The target is a non-specific lipid-transfer protein from Solanum.

Target sequence: MSLCFVLANADVECTDVISNLFPCQGFLMNGDKSPSVACCSGAQTIAKQFQDSEKPDRESICLCLKNAAINLPIDLKKAAMLPLLCNFTTTIRIDPNVDCTK

Starting nanobody, numbered sequentially rather than by an antibody scheme: EVQLVESGGGLVQPGGSLRLSCAASGFTFGPFLVIGWVRRAPGKGEELVARVLAYDGATSYADSVKGRFTISADISKNTAYLQMNSLRVEDTAVYYCARVLRPLGSRRYLFDYWGQGTLVTVSS

Modelled complex:
Amino acid sequence: MSLCFVLANADVECTDVISNLFPCQGFLMNGDKSPSVACCSGAQTIAKQFQDSEKPDRESICLCLKNAAINLPIDLKKAAMLPLLCNFTTTIRIDPNVDCTK
Amino acid sequence: EVQLVESGGGLVQPGGSLRLSCAASGFTFGPFLVIGWVRRAPGKGEELVARVLAYDGATSYADSVKGRFTISADISKNTAYLQMNSLRVEDTAVYYCARVLRPLGSRRYLFDYWGQGTLVTVSS
Repeated sequence: MSLCFVLANADVECTDVISNLFPCQGFLMNGDKSPSVACCSGAQTIAKQFQDSEKPDRESICLCLKNAAINLPIDLKKAAMLPLLCNFTTTIRIDPNVDCTK
Repeated sequence: EVQLVESGGGLVQPGGSLRLSCAASGFTFGPFLVIGWVRRAPGKGEELVARVLAYDGATSYADSVKGRFTISADISKNTAYLQMNSLRVEDTAVYYCARVLRPLGSRRYLFDYWGQGTLVTVSS
């Protein structure tokens, strides 16, 4: 039996997910007009993690982002623009009303 | 100009407790910030023992300290804390707080700023 600790723990940690968005604070919350290269890289990493994950982990990633959208003054229009502005495609959203079971 | 300053280290007996503080200056704790505590024992490599997400207090711990250590952050004070309980001799190390720049996968992290460290000695 493998003791691959990451694989034996199915839970996604929000510290990991949200840390990718650290460079996006200015764009999402503080009035910056466009996302930085570092912000786009972080958003792309989350989108790839989501795409590569099984359903329980996808739901966990979604909940991490939903919780941030509920508790922080995120500009939801700017959040919705990240895939276009950073040249990636995703079904995940940063939205306080998203249904993470879907 | 980014600075992280640790404090609260000292000498303590096995089974004792200490509370470490990490005060930040030159930047504010943004809500997406993750702060980690890393320790380095004499002759050993570095171990990430705890990390905390600033806005909601979500945490993660190394197996070696689960149930004994508690990390927290206070955005209003620009400070992170590590409460260390039930200390053991093997917890003796210099403890650094560090700002996470990004994860590297497999529970590894890239840190861009480190404090000077605070020494914790657990001995009879």

All structures and binding effects here are computed, not measured.

The first step is A58->L, in CDR2. What this variant does to predicted binding, relative to the starting sequence, is reduce it. Alanine only grazes the target's T15, while leucine rests against both C14 and T15. The added contact does not explain the loss. The start remains the parent sequence, meaning the best design so far, on which each step builds.

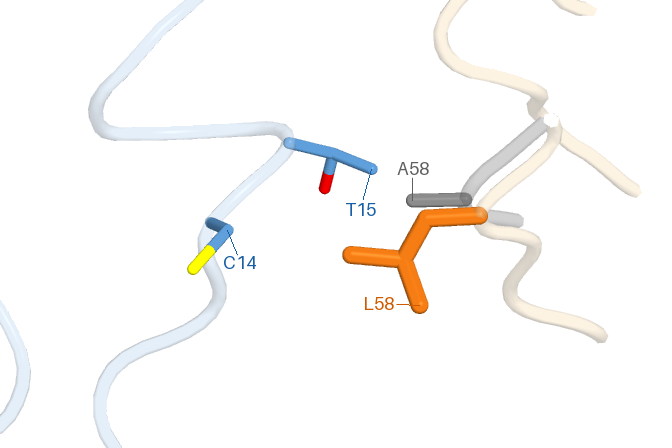
A58->L beside target C14 and T15, with the old side chain gray, the new one orange and target residues blue. Throughout, dashed lines are the polar contacts of just the one model drawn; the text follows the consensus of the predictions, so the two can differ.

The F32->L variant, changed in CDR1, is predicted to associate about as readily as the parent sequence. Phenylalanine covers a largely hydrophobic target patch: I18, L21, F22, Q25, L28, M29, L72 and I74. Leucine reaches only F22, Q25 and M29, and the backbone hydrogen bond to Q25 goes. The ring's full reach appears dispensable, but without a gain F32 stays.

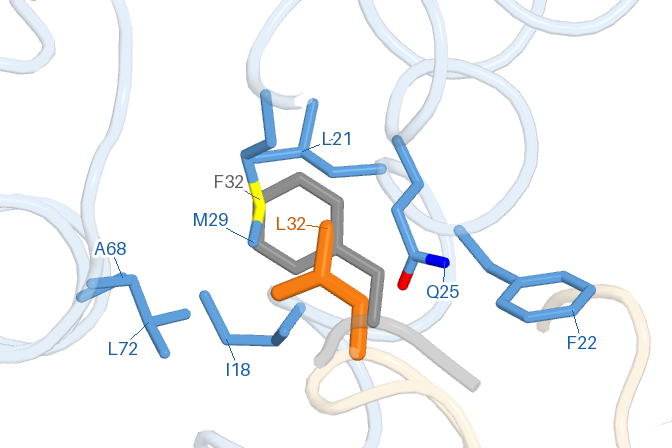
F32->L among target I18, L21, F22, Q25 and M29.

Introducing Y55->W into CDR2 leaves predicted affinity about the same. Tyrosine hydrogen-bonds to the target's N67 and the backbone of A68. Tryptophan gives up those bonds but lies against N67, N71 and L72, so its broader ring may compensate. The parent sequence keeps Y55.

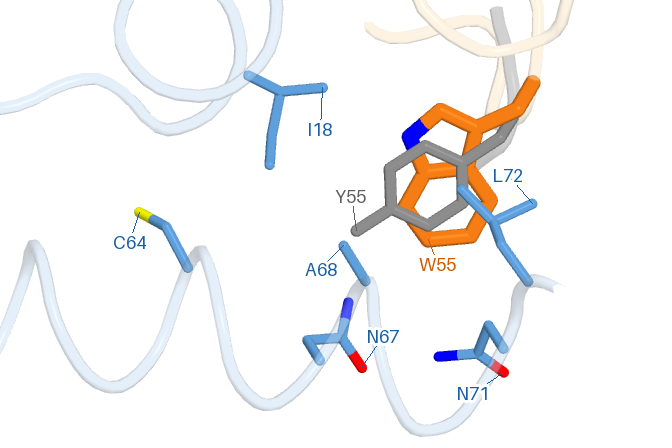
Y55->W near target N67, A68, N71 and L72.

What F32->Y/R99->K does to predicted binding is reduce it sharply. Both original residues touch the target's F22, and the variant cannot be placed reliably on the target. A hydroxyl may suit the hydrophobic patch poorly, or lysine may not replace arginine's flat guanidinium group against a ring; this step cannot separate the two.

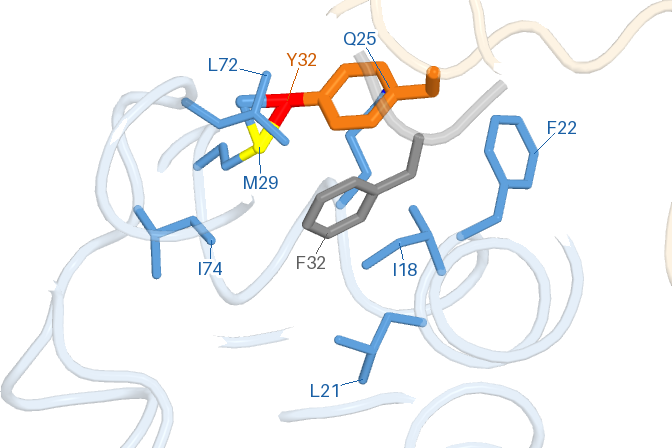
F32->Y with target I18, L21, F22, Q25 and M29.

With V52->I in CDR2, the binder is expected to associate less readily than the parent sequence. Valine scarcely reaches the target's T15, and the variant gives no dependable complex. The extra carbon may disturb the loop's own shape.

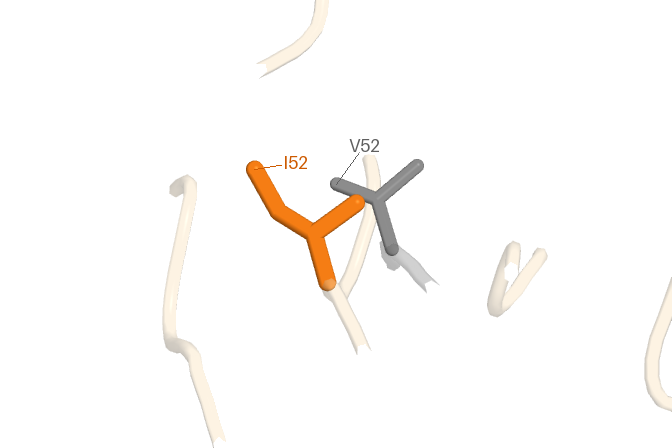
V52->I, with no target residue close enough to be drawn.

Introducing F32->P lowers predicted affinity, and no trustworthy binding geometry emerges. Proline restricts the backbone and lacks an amide hydrogen, which plausibly matters at a position whose backbone hydrogen-bonds to the target's Q25.

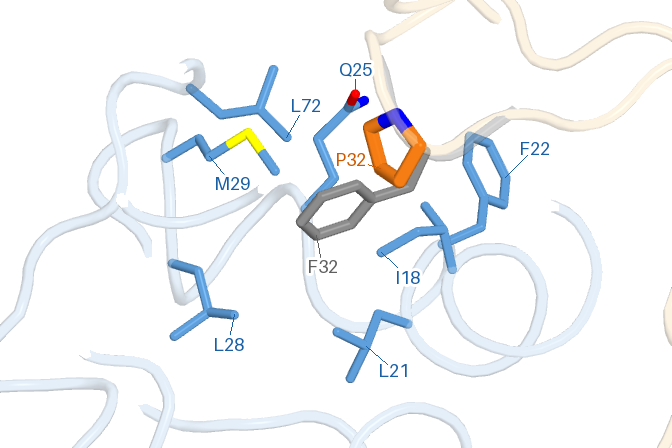
F32->P with target I18, L21, F22, Q25 and M29.

The effect of V52->L on predicted binding is a large reduction. Valine's marginal contact with the target's T15 cannot account for this, and the variant's placement is again uncertain. Since isoleucine and leucine both do worse, the binder probably has little spare room here.

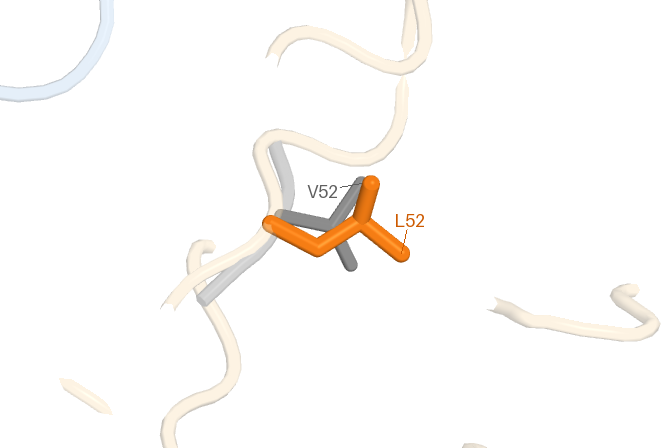
V52->L, with no target residue near enough to show.

The G30->Q variant, changed in CDR1, is predicted to associate more readily than the parent sequence. Glycine hardly meets the target's Q25, whereas glutamine has a side chain to lay against F22. CDR3 also engages the target's N-terminus: binder L104 meets L3, binder L110 meets M1, and binder Y109 forms a backbone-to-backbone hydrogen bond with C4. The benefit may therefore be partly indirect. Q30 joins the parent sequence.

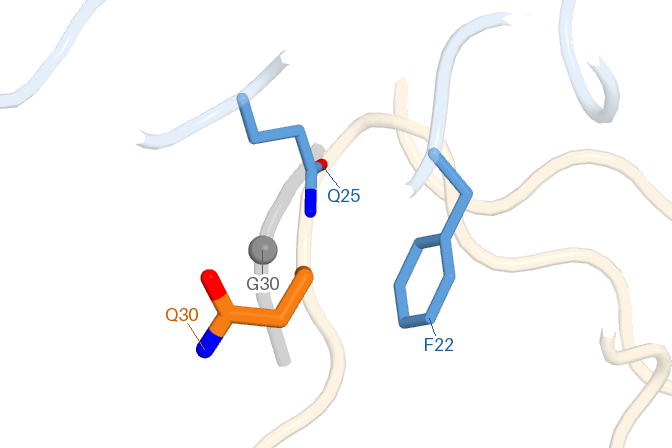
G30->Q beside target F22 and Q25.

Introducing L33->I/Y55->W greatly lowers predicted affinity. In the parent sequence, L33 leans on the target's F22 and Y55 bonds to its N67 and A68; the variant has no reliable bound structure. Tryptophan alone was tolerated earlier, so suspicion falls on isoleucine, which branches close to the backbone, although it is not tested separately.

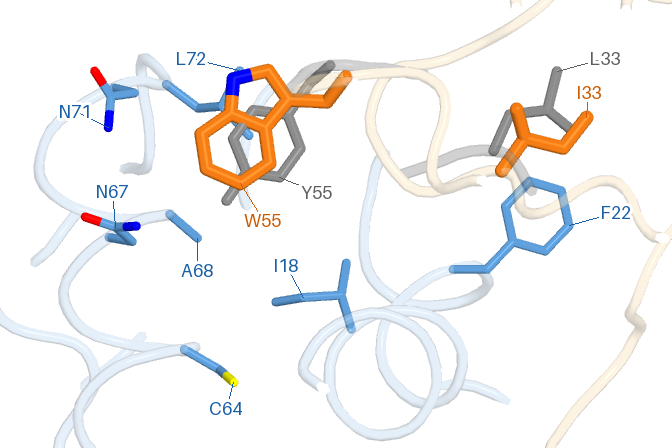
L33->I/Y55->W with target F22, N67, A68, N71 and L72.

What F32->L/A58->L does to predicted binding is weaken it severely. L32 retains much of the target's hydrophobic patch but loses L72, while L58 reaches target C14 and T15. Binder Q30 gains a hydrogen bond to Q25, yet CDR3 loses its new contacts with the target's M1, L3 and C4. That distant loss may outweigh the local gains.

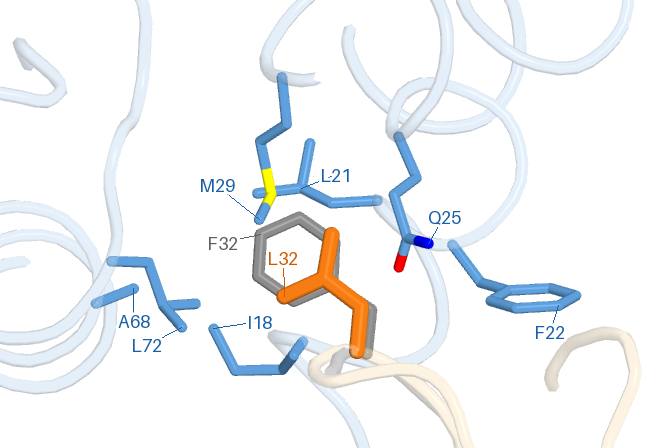
F32->L with target I18, L21, F22, Q25, M29 and L72.

Carrying A58->L alone, the binder is expected to associate less readily than the parent sequence. Leucine again meets the target's C14 and T15, and the same CDR3 contacts disappear. This replacement is thus enough to cause that rearrangement, and F32->L seems to have deepened the previous step's penalty.

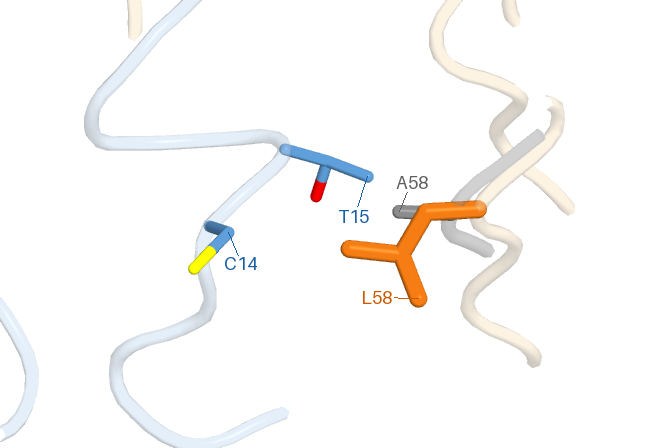
A58->L next to target C14 and T15.

Introducing A58->L/D112->E raises predicted affinity. L58 makes its familiar contacts with the target's C14 and T15. In CDR3, D112 only brushes target M1, and E112 has no persistent partner on the target. Elsewhere, binder R51 gains a salt bridge with E13, and binder R99 and L101 engage S19, although some contacts lapse, including binder D56's hydrogen bond to N67. Because A58->L alone was unfavorable on this same parent sequence, E112 appears to make the difference indirectly, perhaps by repositioning CDR3. Both replacements are carried forward.

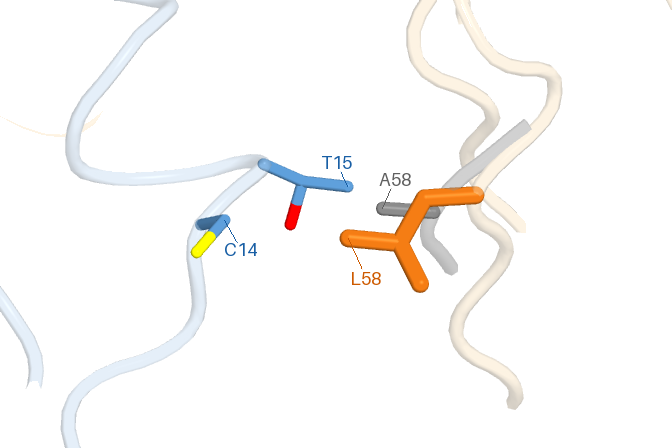
A58->L alongside target C14 and T15.

What L33->F does to predicted binding is reduce it greatly. Either side chain touches the target's F22, but with the larger ring, binder F32 loses target A68 and binder Y109 loses target V6. The return of binder D56's bond to N67 does not compensate. Extra bulk may shift how the loops sit.

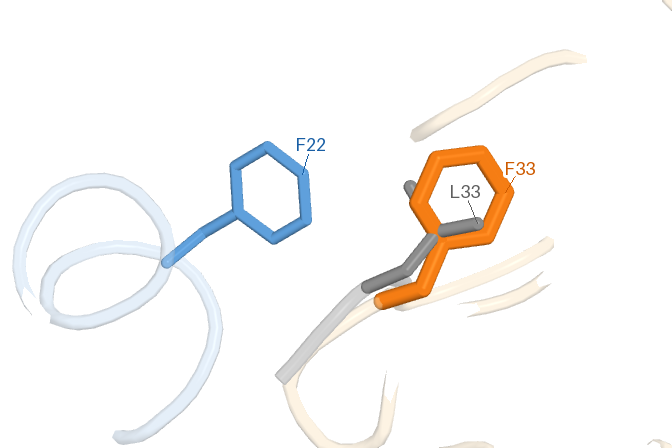
L33->F beside target F22.

Next F32->L returns, and this variant is predicted to associate more readily than the parent sequence. Leucine keeps the target's I18, L21, F22 and Q25, including the backbone hydrogen bond, while releasing M29, A68 and L72. Binder Q30 gains a hydrogen bond to target N30, so the smaller side chain may let CDR1 settle differently. L32 is kept. Notice that a replacement that was neutral at the start can help once other positions have changed.

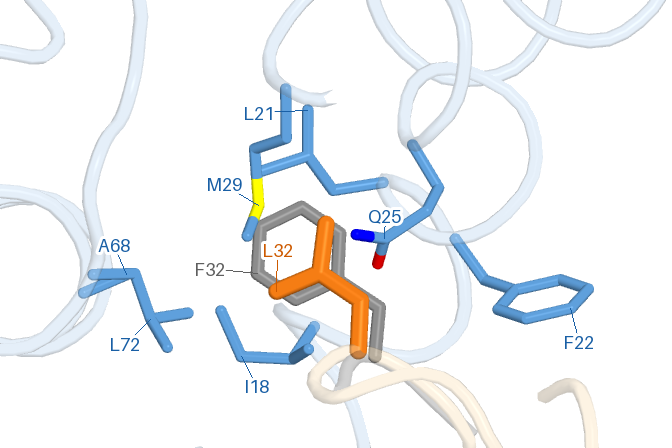
F32->L amid target I18, L21, F22, Q25, M29, A68 and L72.

Introducing L101->I/L104->M into CDR3 lowers predicted affinity. L101 sits against the target's S19 and N20, which isoleucine only skims. L104 nestles among target D16, V17, I46 and Q49, bridging helices, whereas methionine meets T45 instead. Both replacements remain hydrophobic, suggesting that shape matters, though neither can be blamed individually.

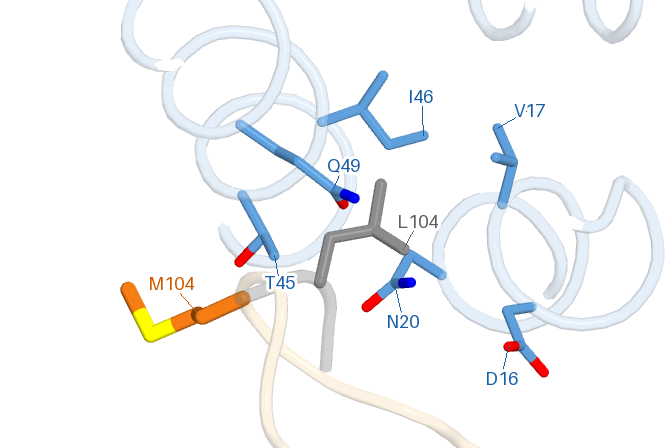
L104->M among target D16, V17, T45, I46 and Q49.

The effect of L33->F, now beside L32, is to reduce predicted binding. Contact with the target's F22 persists, but binder Q30 switches its hydrogen bond from target N30 to Q25, and binder L58 loses T15. Once more the ring seems to disturb other contacts without finding a new partner.

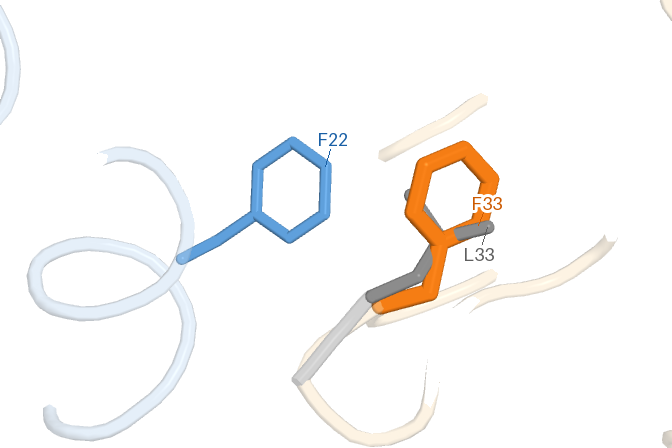
L33->F next to target F22.

The L104->Y variant is expected to associate less readily than the parent sequence. Tyrosine leaves the target's D16, V17 and I46 to lie along K48, Q49 and D52, hydrogen-bonding to D52. Neighboring binder G105 loses its backbone bond to Q49. A new polar contact apparently does not repay leaving leucine's niche.

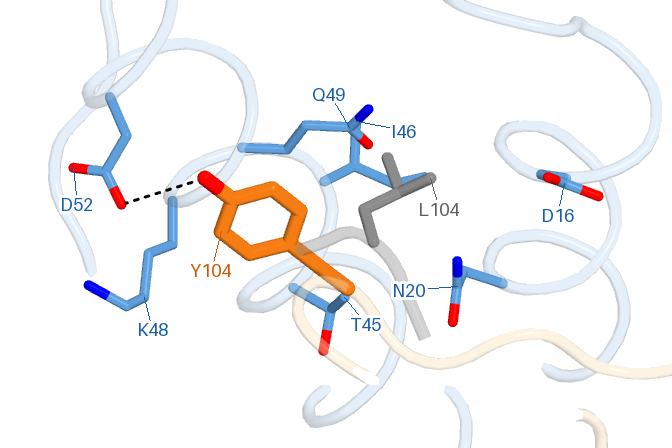
L104->Y near target D16, I46, K48, Q49 and D52.

Introducing P31->F/L32->K lowers predicted affinity steeply. P31 normally rests on the target's M29 and L72, and L32 on its I18, L21, F22 and Q25. The variant yields no credible complex. Burying lysine's charge would be costly, and exchanging rigid proline for a bulky ring could reshape CDR1; either or both may be responsible.

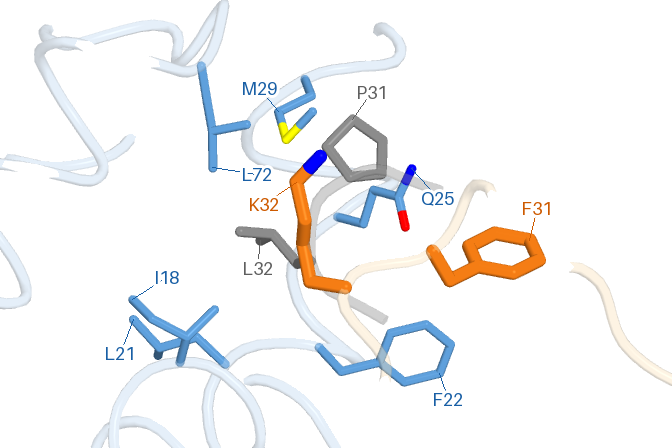
P31->F/L32->K with target I18, L21, F22, Q25, M29 and L72.

What L101->Q/R107->K does to predicted binding is reduce it. Glutamine keeps leucine's contact with the target's S19 and hydrogen-bonds to N20, while binder residue 107 remains at the fringe of the target's N-terminal segment. Binder Y109 even gains a hydrogen bond to D16, so the contacts do not explain this result.

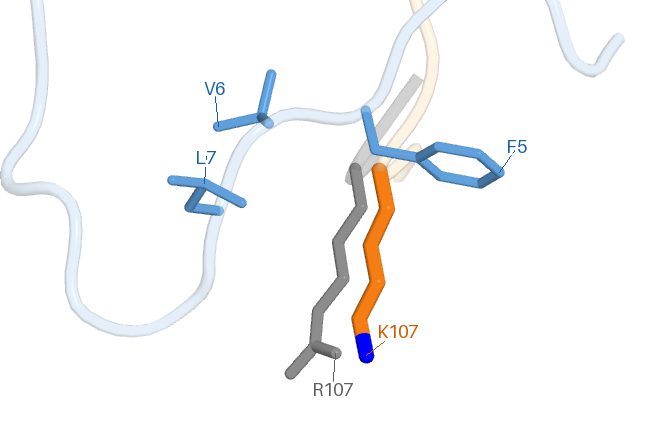
R107->K near target F5, V6 and L7.

The best design overall carries G30->Q/F32->L/A58->L/D112->E. It is predicted to bind far better than the start, with a confidently modelled interface.

Final sequence: EVQLVESGGGLVQPGGSLRLSCAASGFTFQPLLVIGWVRRAPGKGEELVARVLAYDGLTSYADSVKGRFTISADISKNTAYLQMNSLRVEDTAVYYCARVLRPLGSRRYLFEYWGQGTLVTVSS

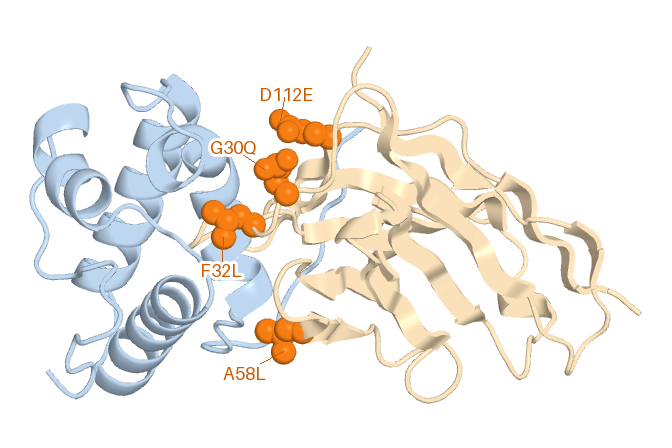
The whole final complex, with the target pale blue, the binder pale orange and side chains that differ from the start as orange spheres.

The predictions favor a binder whose CDR1 covers the target's hydrophobic surface around I18, L21, F22 and M29 with compact nonpolar side chains: P31, L32 and L33. Beside them, glutamine at 30 offers a hydrogen bond to target N30. In CDR2, R51 and S60 provide charged and polar partners for target E13, and an aromatic residue at 55 lies against target N71 and L72. Leucine at 58 covers target C14 and T15, but is favored only together with E112, and L32 outperforms phenylalanine only once that pair is present. In CDR3, the modelled interface rests on R99 against target F22, R102 in a salt bridge with target D16, L101 against target S19 and N20, and L104 between target V17 and I46.

The predictions disfavor enlarging the binder's V52, proline at 32, phenylalanine at 33 and tyrosine at 104. Tyrosine or lysine at 32, isoleucine at 33, methionine at 104 and the replacements tried at 31, 99, 101 and 107 are also suspect, though each was seen only in a pair. Above all, they favor side chains that let all three loops sit well together, since an added local contact can cost others across the interface.